Interviewer: How does an antibody hold a largely helical surface where acidic and basic side chains crowd around a few hydrophobic ones? That is the problem at this site on a NIPSNAP domain-containing protein from Pseudomonadota.

The target sequence is: MIVDLRTYTMVPGRLNAFLELYEREGLPIQKRHLGNLIGYFVTETGTHNQVVHMWGYESAADREQRRTAMEKDPEWIAYRKKSAEAGNVQHQCNKLLRSTSFSPL

The starting antibody Fv, numbered sequentially along each chain, is: VH: QVQLQQWGAGLLKPSETLSLTCGVYGESIRRHLWSWVRQPPGKRLEWIGEIFSSGSTYYHPSLKSRVTISLDMSKNQFSLNLTSVTAADTAVYFCARVQTRRGWSFDPWGQGTLVTVSS VL: DIQMTQSPSFVSASVGDRVTITCRASQGVNRWLAWYQQKPGKAPKLVIYAASSLQSGVPSRFSGSGSGTEFTLTISSLQPEDFATYYCQHSYRDYSFGQGTKLEIK

Predicted structure:
Amino acid sequence: MIVDLRTYTMVPGRLNAFLELYEREGLPIQKRHLGNLIGYFVTETGTHNQVVHMWGYESAADREQRRTAMEKDPEWIAYRKKSAEAGNVQHQCNKLLRSTSFSPL
Amino acid sequence: QVQLQQWGAGLLKPSETLSLTCGVYGESIRRHLWSWVRQPPGKRLEWIGEIFSSGSTYYHPSLKSRVTISLDMSKNQFSLNLTSVTAADTAVYFCARVQTRRGWSFDPWGQGTLVTVSS
Amino acid sequence: DIQMTQSPSFVSASVGDRVTITCRASQGVNRWLAWYQQKPGKAPKLVIYAASSLQSGVPSRFSGSGSGTEFTLTISSLQPEDFATYYCQHSYRDYSFGQGTKLEIK
């Protein structure tokens, strides 16, 4: 399994606004396309104003297909435009991870 | 606490449009994701589609060309329209709330409306 | 489309029996599986969500387990009110339901 671990750092004070917009308008679309949400977390210590979320895929090709379909979805495009205009996200990065033989995932 | 009550015509002729409404009581429809599901007599439940509080919709591919789900924010209601009905559309139709925080499960459900498409 | 297949289709059991119902998905659905109870003429009632979590107000004799492609619903000691049809449902990308398992009194 391939895991896409995504880390978004919000502008200080904008975390709740991000989460509210995402849960209402972004999450349903993203879940429909990507399917396997492993978890969605807010940091308690370390870098504040940050979410960490992970999506699982069968392969890198599976991730490509699912994300490409999502990126072409007019509803996702509209969400991304609204999210960009809201200006809540300051920085984002990701790591693509593969399971070890002893990993439960 | 949250209750769903549904209404609409239960007897249709082929080619007519099925129209059902679901009223949401005890909570705002802006807070959740809403769905229609049907159950043909003696058969499994079939998901029809869903509508987000934003107005965005997602429909089962086999019904997409005939189905419309809509919100009415002022009445705290959502509705189902299914055009060009046939005998195959005879079923009990349910509205339901989708629980994003509980595994995208359906709770609560409306009481159900039997829709019969006559010959 | 992810197809959901339940087994058995029918269970004949007595009050106090332990009953296990199986649901299999044609593709992995992670833990995105729910179980519903439906009595004749009524809407389905949510019993289990996210494979193993008990819905509020549902008796603790109900339990769910599994992940990926194979899931079970267990009623540890059957009560008279438990005679109904049970459906599994995945919510991985969209939603589909199993064909149902009718639980009848022996």

Designer: Every structure and binding effect here comes from computation, with none measured. Each variant is compared with the template, meaning the best design so far.

Interviewer: What happens with Y to A at heavy-chain position 58, in CDR-H2?

Designer: It is predicted to weaken binding. The tyrosine rests against target R32, and with alanine the antibody has no reliably modelled position on the target. A methyl group probably cannot replace the broad surface that a ring offers arginine.

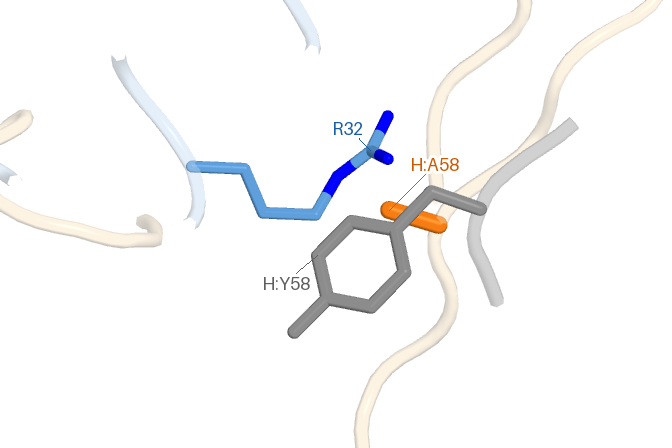
Heavy-chain Y to A at position 58 is shown with target R32, with the old side chain gray, the new one orange and the target blue. Throughout, dashed lines are the polar contacts of just the one model drawn; the description keeps to bonds found in a majority of the models.

Interviewer: And R to I at heavy-chain position 101, in CDR-H3?

Designer: Predicted binding is reduced. The arginine lies against target E23 and forms a salt bridge with it. The variant's binding arrangement is uncertain, but isoleucine has no charge to pair with glutamate, which is a likely cause.

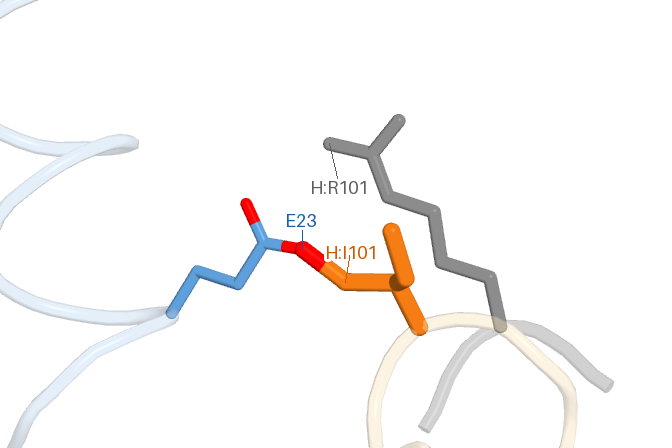
Heavy-chain R to I at position 101 is shown with target E23.

Interviewer: What about Y to H at light-chain position 92, in CDR-L3?

Designer: That mutation is expected to hurt. The tyrosine covers G35 and N36 in a target loop. Histidine is smaller and more polar and may cover them less well, though the modelled complex is too uncertain to show its contacts.

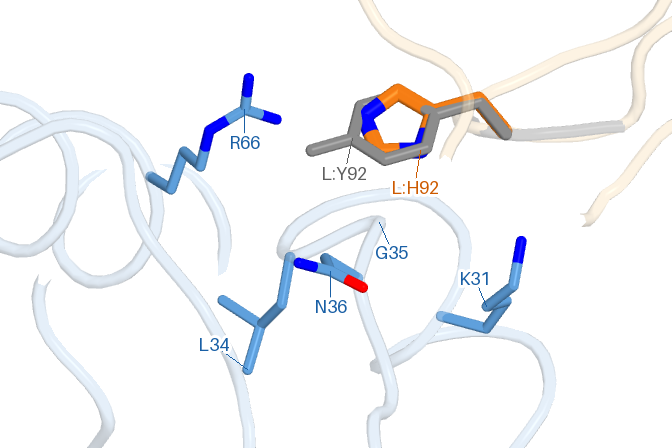
Light-chain Y to H at position 92 is overlaid on the template's pose, with target K31, L34, G35, N36 and R66.

Interviewer: How does W to Y at heavy-chain position 104, in CDR-H3, fare?

Designer: It is predicted to destabilize the complex. The tryptophan spans target L27, P28 and K31, and no dependable arrangement emerges with tyrosine. I infer that leucine, proline and the hydrocarbon stem of lysine suit the larger ring system.

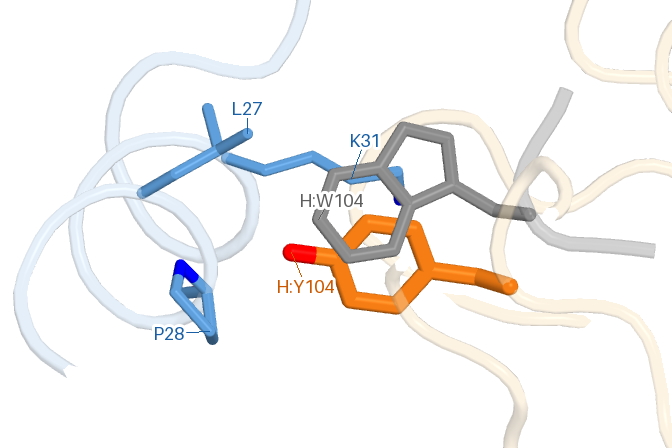
Heavy-chain W to Y at position 104 is shown with target L27, P28 and K31.

Interviewer: And N to L at light-chain position 30, in CDR-L1?

Designer: This is predicted to impair binding, so the starting design remains the template. The asparagine touches target N36 and hydrogen-bonds to it. Leucine is similar in size, but its side chain cannot make that bond, which may be why the variant has no clear placement.

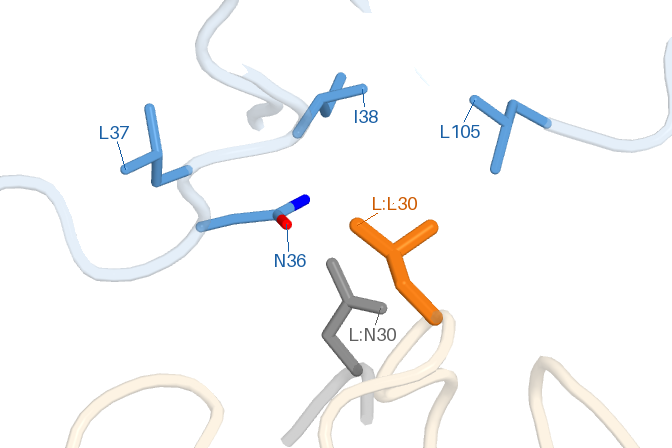
Light-chain N to L at position 30 is shown with target N36, L37, I38 and L105.

Interviewer: What does F to L at heavy-chain position 52, in CDR-H2, do?

Designer: It is predicted to improve binding, and it enters the template. Phenylalanine contacts target P28, whereas leucine reaches both P28 and I29. Heavy-chain L33 also settles against P28, while light-chain N30 and R93 lose their close packing with target N36 and R32, respectively. A branched side chain seems to fit this hydrophobic stretch of helix better than a flat ring.

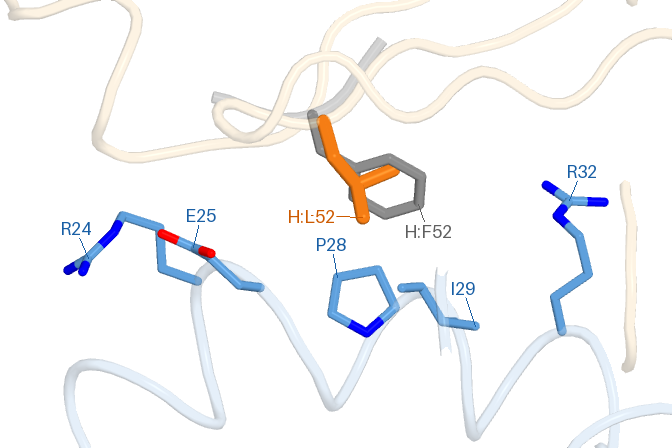
Heavy-chain F to L at position 52 is shown with target R24, E25, P28, I29 and R32.

Interviewer: What about R to T at heavy-chain position 101?

Designer: Predicted binding is reduced. Threonine only grazes target E23, and the salt bridge is gone. With both a hydrophobic and a small polar replacement falling short, arginine's reach and positive charge are probably what count.

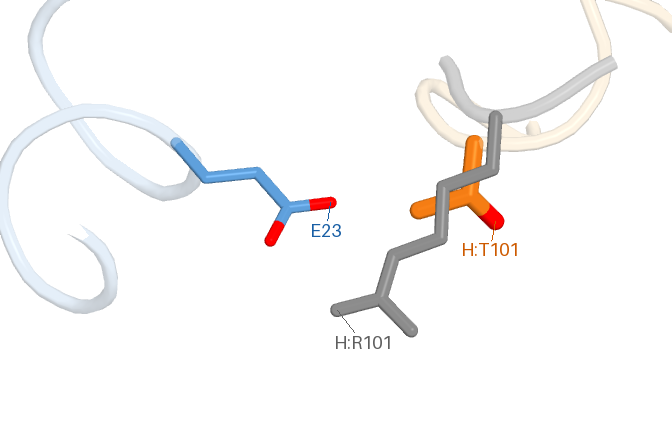
Heavy-chain R to T at position 101 is shown with target E23.

Interviewer: And W to Y at light-chain position 32, in CDR-L1?

Designer: This mutation is predicted to strengthen binding and is carried forward. Tryptophan leans on target K31 and L37. Tyrosine keeps the K31 contact and hydrogen-bonds to the backbone of L37, although light-chain R93 loses its packing against target R66. Loops often leave backbone groups available, and a ring tipped with a hydroxyl appears to suit this one.

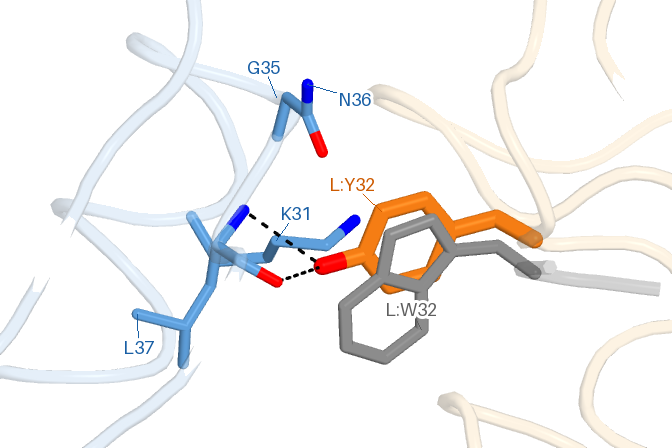
Light-chain W to Y at position 32 is shown with target K31, G35, N36 and L37.

Interviewer: How about Y to F at light-chain position 95, in CDR-L3?

Designer: It is expected to help, and it joins the template. Neither residue makes a lasting contact with the target. The gains appear at heavy-chain Y58, which now meets target I29 and E75 and hydrogen-bonds to D73. Removing the hydroxyl may let the antibody's loops settle differently, but that is an inference.

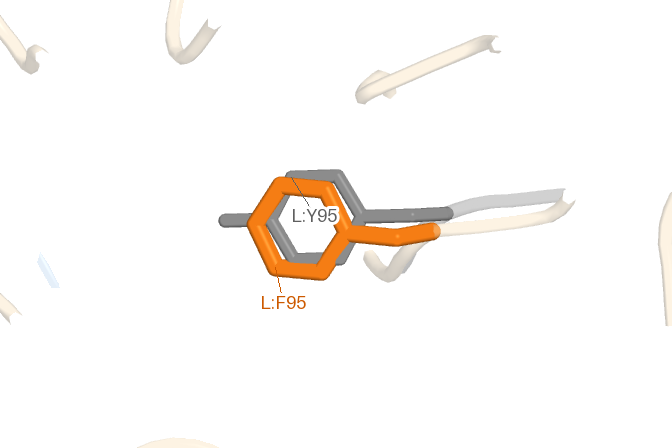
Light-chain Y to F at position 95 is shown, with no target residue close enough to draw.

Interviewer: What comes of D to G at light-chain position 94, in the same loop?

Designer: Predicted binding is improved, and the template takes the glycine. Both residues merely brush target R32, and heavy-chain L33 eases off target P28, so the contacts do not explain the gain. Glycine may allow a more favorable loop shape.

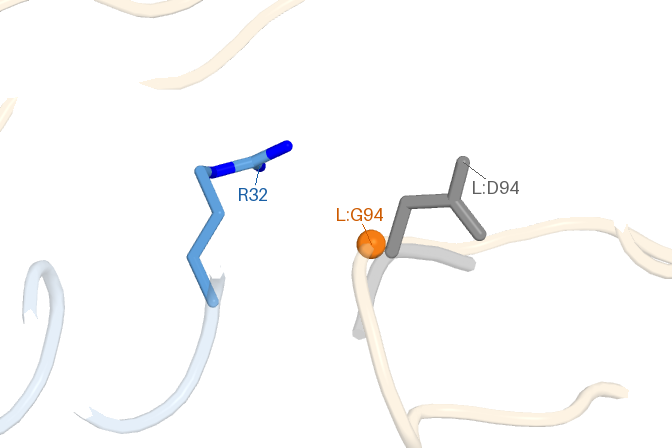
Light-chain D to G at position 94 is shown with target R32.

Interviewer: And Y to R at light-chain position 32?

Designer: It is predicted to destabilize the complex severely. Tyrosine supplies the contact with target K31 and the bond to the L37 backbone, while arginine yields no trustworthy bound structure. Losing the ring and bringing a positive charge near lysine could both contribute.

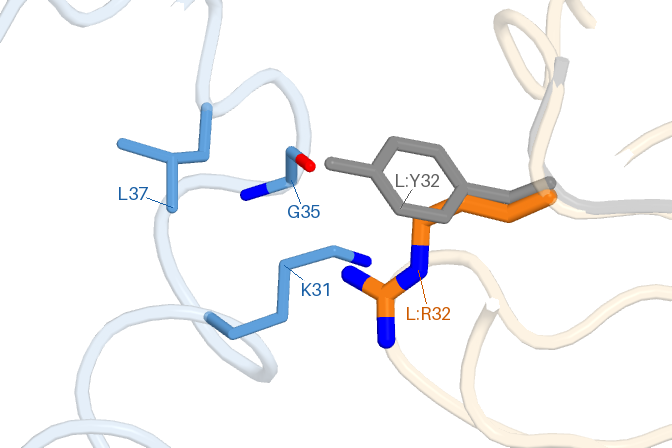
Light-chain Y to R at position 32 is overlaid on the template's pose, with target K31, G35 and L37.

Interviewer: What about Y to M at light-chain position 32?

Designer: Predicted binding is greatly reduced. Methionine still lies against target K31, but the bond to the L37 backbone disappears, as does a hydrogen bond the template has between light-chain Y92 and target R66. Renewed packing of heavy-chain L33 against target P28 does not compensate. Taken with tryptophan and arginine, this suggests that the position favors a ring together with a well-placed hydroxyl.

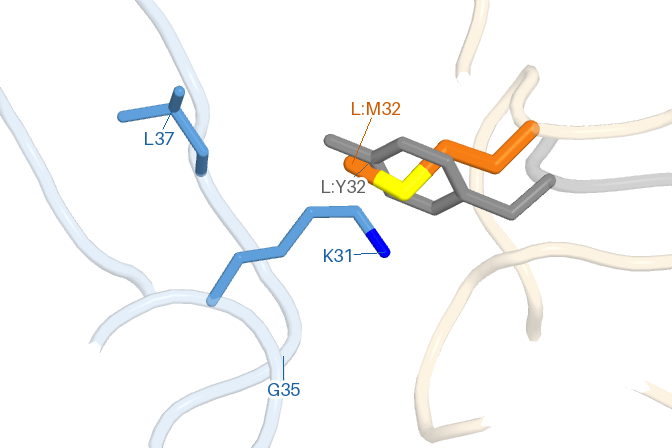
Light-chain Y to M at position 32 is shown with target K31, G35 and L37.

Interviewer: How does R to K at heavy-chain position 31, in CDR-H1, fare?

Designer: Predicted binding is essentially unchanged, and the template keeps arginine. Neither side chain consistently touches the target, and the charge is conserved, so the interface probably feels little difference.

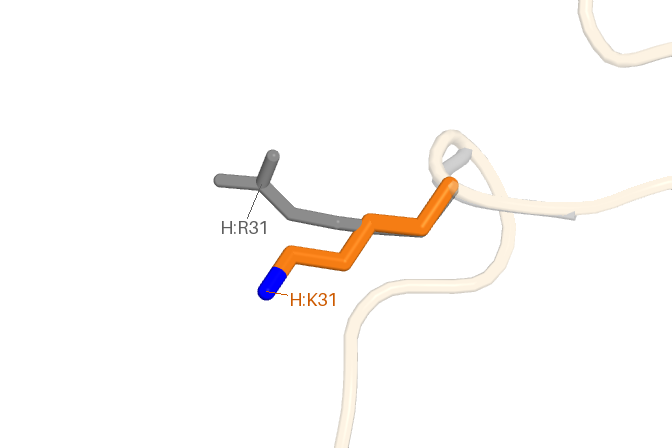
Heavy-chain R to K at position 31 is shown, with no target residue close enough to draw.

Interviewer: And G to Q at light-chain position 94?

Designer: That is expected to hurt. Like glycine, glutamine hardly reaches target R32. Light-chain R93 gains a hydrogen bond to the R32 backbone and heavy-chain L33 closes on target P28, but light-chain Y92 loses its bond to target R66. A side chain here may shift the loop at its neighbor's expense.

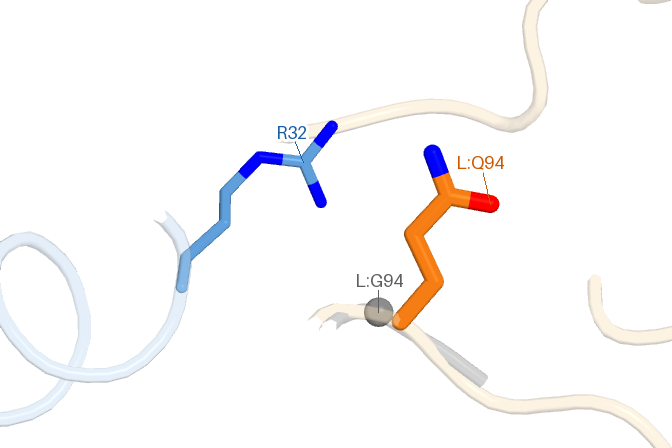
Light-chain G to Q at position 94 is shown with target R32.

Interviewer: What happens with L to F at heavy-chain position 33, in CDR-H1?

Designer: It is predicted to weaken binding sharply. Leucine only skims target P28 in the template, and with phenylalanine the antibody cannot be placed reliably. The rigid ring may crowd the interface or nearby loops, since a light contact need not mean spare room.

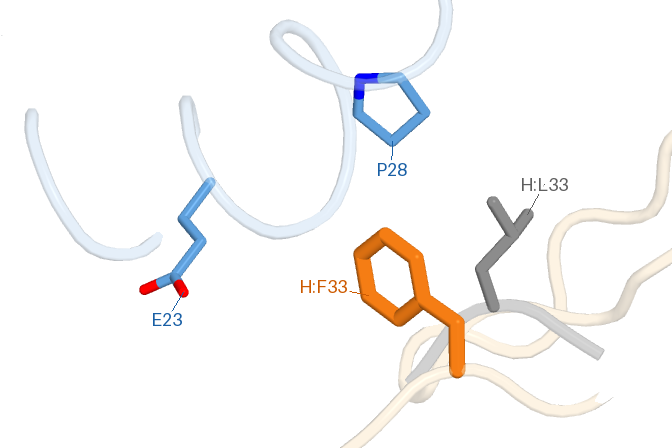
Heavy-chain L to F at position 33 is shown with target E23 and P28.

Interviewer: And G to E at light-chain position 94?

Designer: This mutation is predicted to impair binding. Despite its opposite charge, glutamate makes only the same marginal contact with target R32 as glycine. Heavy-chain L33 regains target P28, but heavy-chain W104 loses it. Light-chain Y92 also loses its bond to target R66, and light-chain R93 slips off target G35. Aspartate, glutamine and glutamate all trail glycine, which points to backbone freedom or small size.

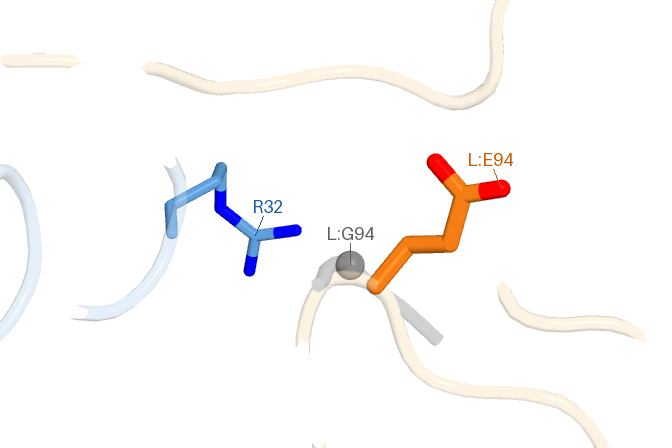
Light-chain G to E at position 94 is shown with target R32.

Interviewer: Which design comes out best overall?

Designer: It combines F to L at heavy-chain position 52 with light-chain W to Y at position 32, D to G at position 94 and Y to F at position 95. Its predicted binding is greatly improved over the start, and its interface is modelled with confidence.

Its sequence is: VH: QVQLQQWGAGLLKPSETLSLTCGVYGESIRRHLWSWVRQPPGKRLEWIGEILSSGSTYYHPSLKSRVTISLDMSKNQFSLNLTSVTAADTAVYFCARVQTRRGWSFDPWGQGTLVTVSS VL: DIQMTQSPSFVSASVGDRVTITCRASQGVNRYLAWYQQKPGKAPKLVIYAASSLQSGVPSRFSGSGSGTEFTLTISSLQPEDFATYYCQHSYRGFSFGQGTKLEIK

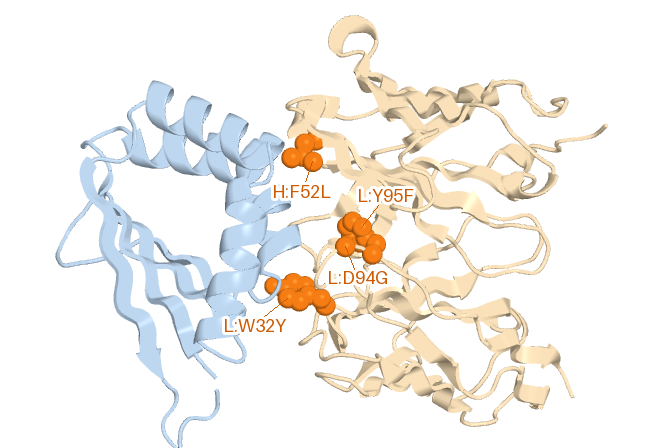
The whole final complex shows the target in pale blue and the antibody in pale orange, with side chains that differ from the start as orange spheres.

Interviewer: So what does this target want from a binder?

Designer: The predictions favor fitted hydrophobic contacts bordered by specific polar ones. On the heavy chain, that means a broad W104 over target L27, P28 and K31, and a branched L52 against E25, P28 and I29. Aromatic heavy-chain Y58 lies along target R32 and bonds to D73, while long, positive heavy-chain R101 pairs with target E23. The final model also has heavy-chain E50 forming a salt bridge with target R32, though no variant tests it.

On the light chain, they favor Y32 for the target's L37 backbone, polar N30 for target N36, and Y92 for target G35, N36 and R66. Light-chain G94 and F95 seem to contribute indirectly. The predictions argue against shrinking the rings at heavy-chain 58 and 104 or light-chain 92, removing the charge at heavy-chain 101, and putting a bulky ring at heavy-chain 33. They also disfavor leucine at light-chain 30, flexible non-aromatic side chains at light-chain 32, and acidic or amide side chains at light-chain 94.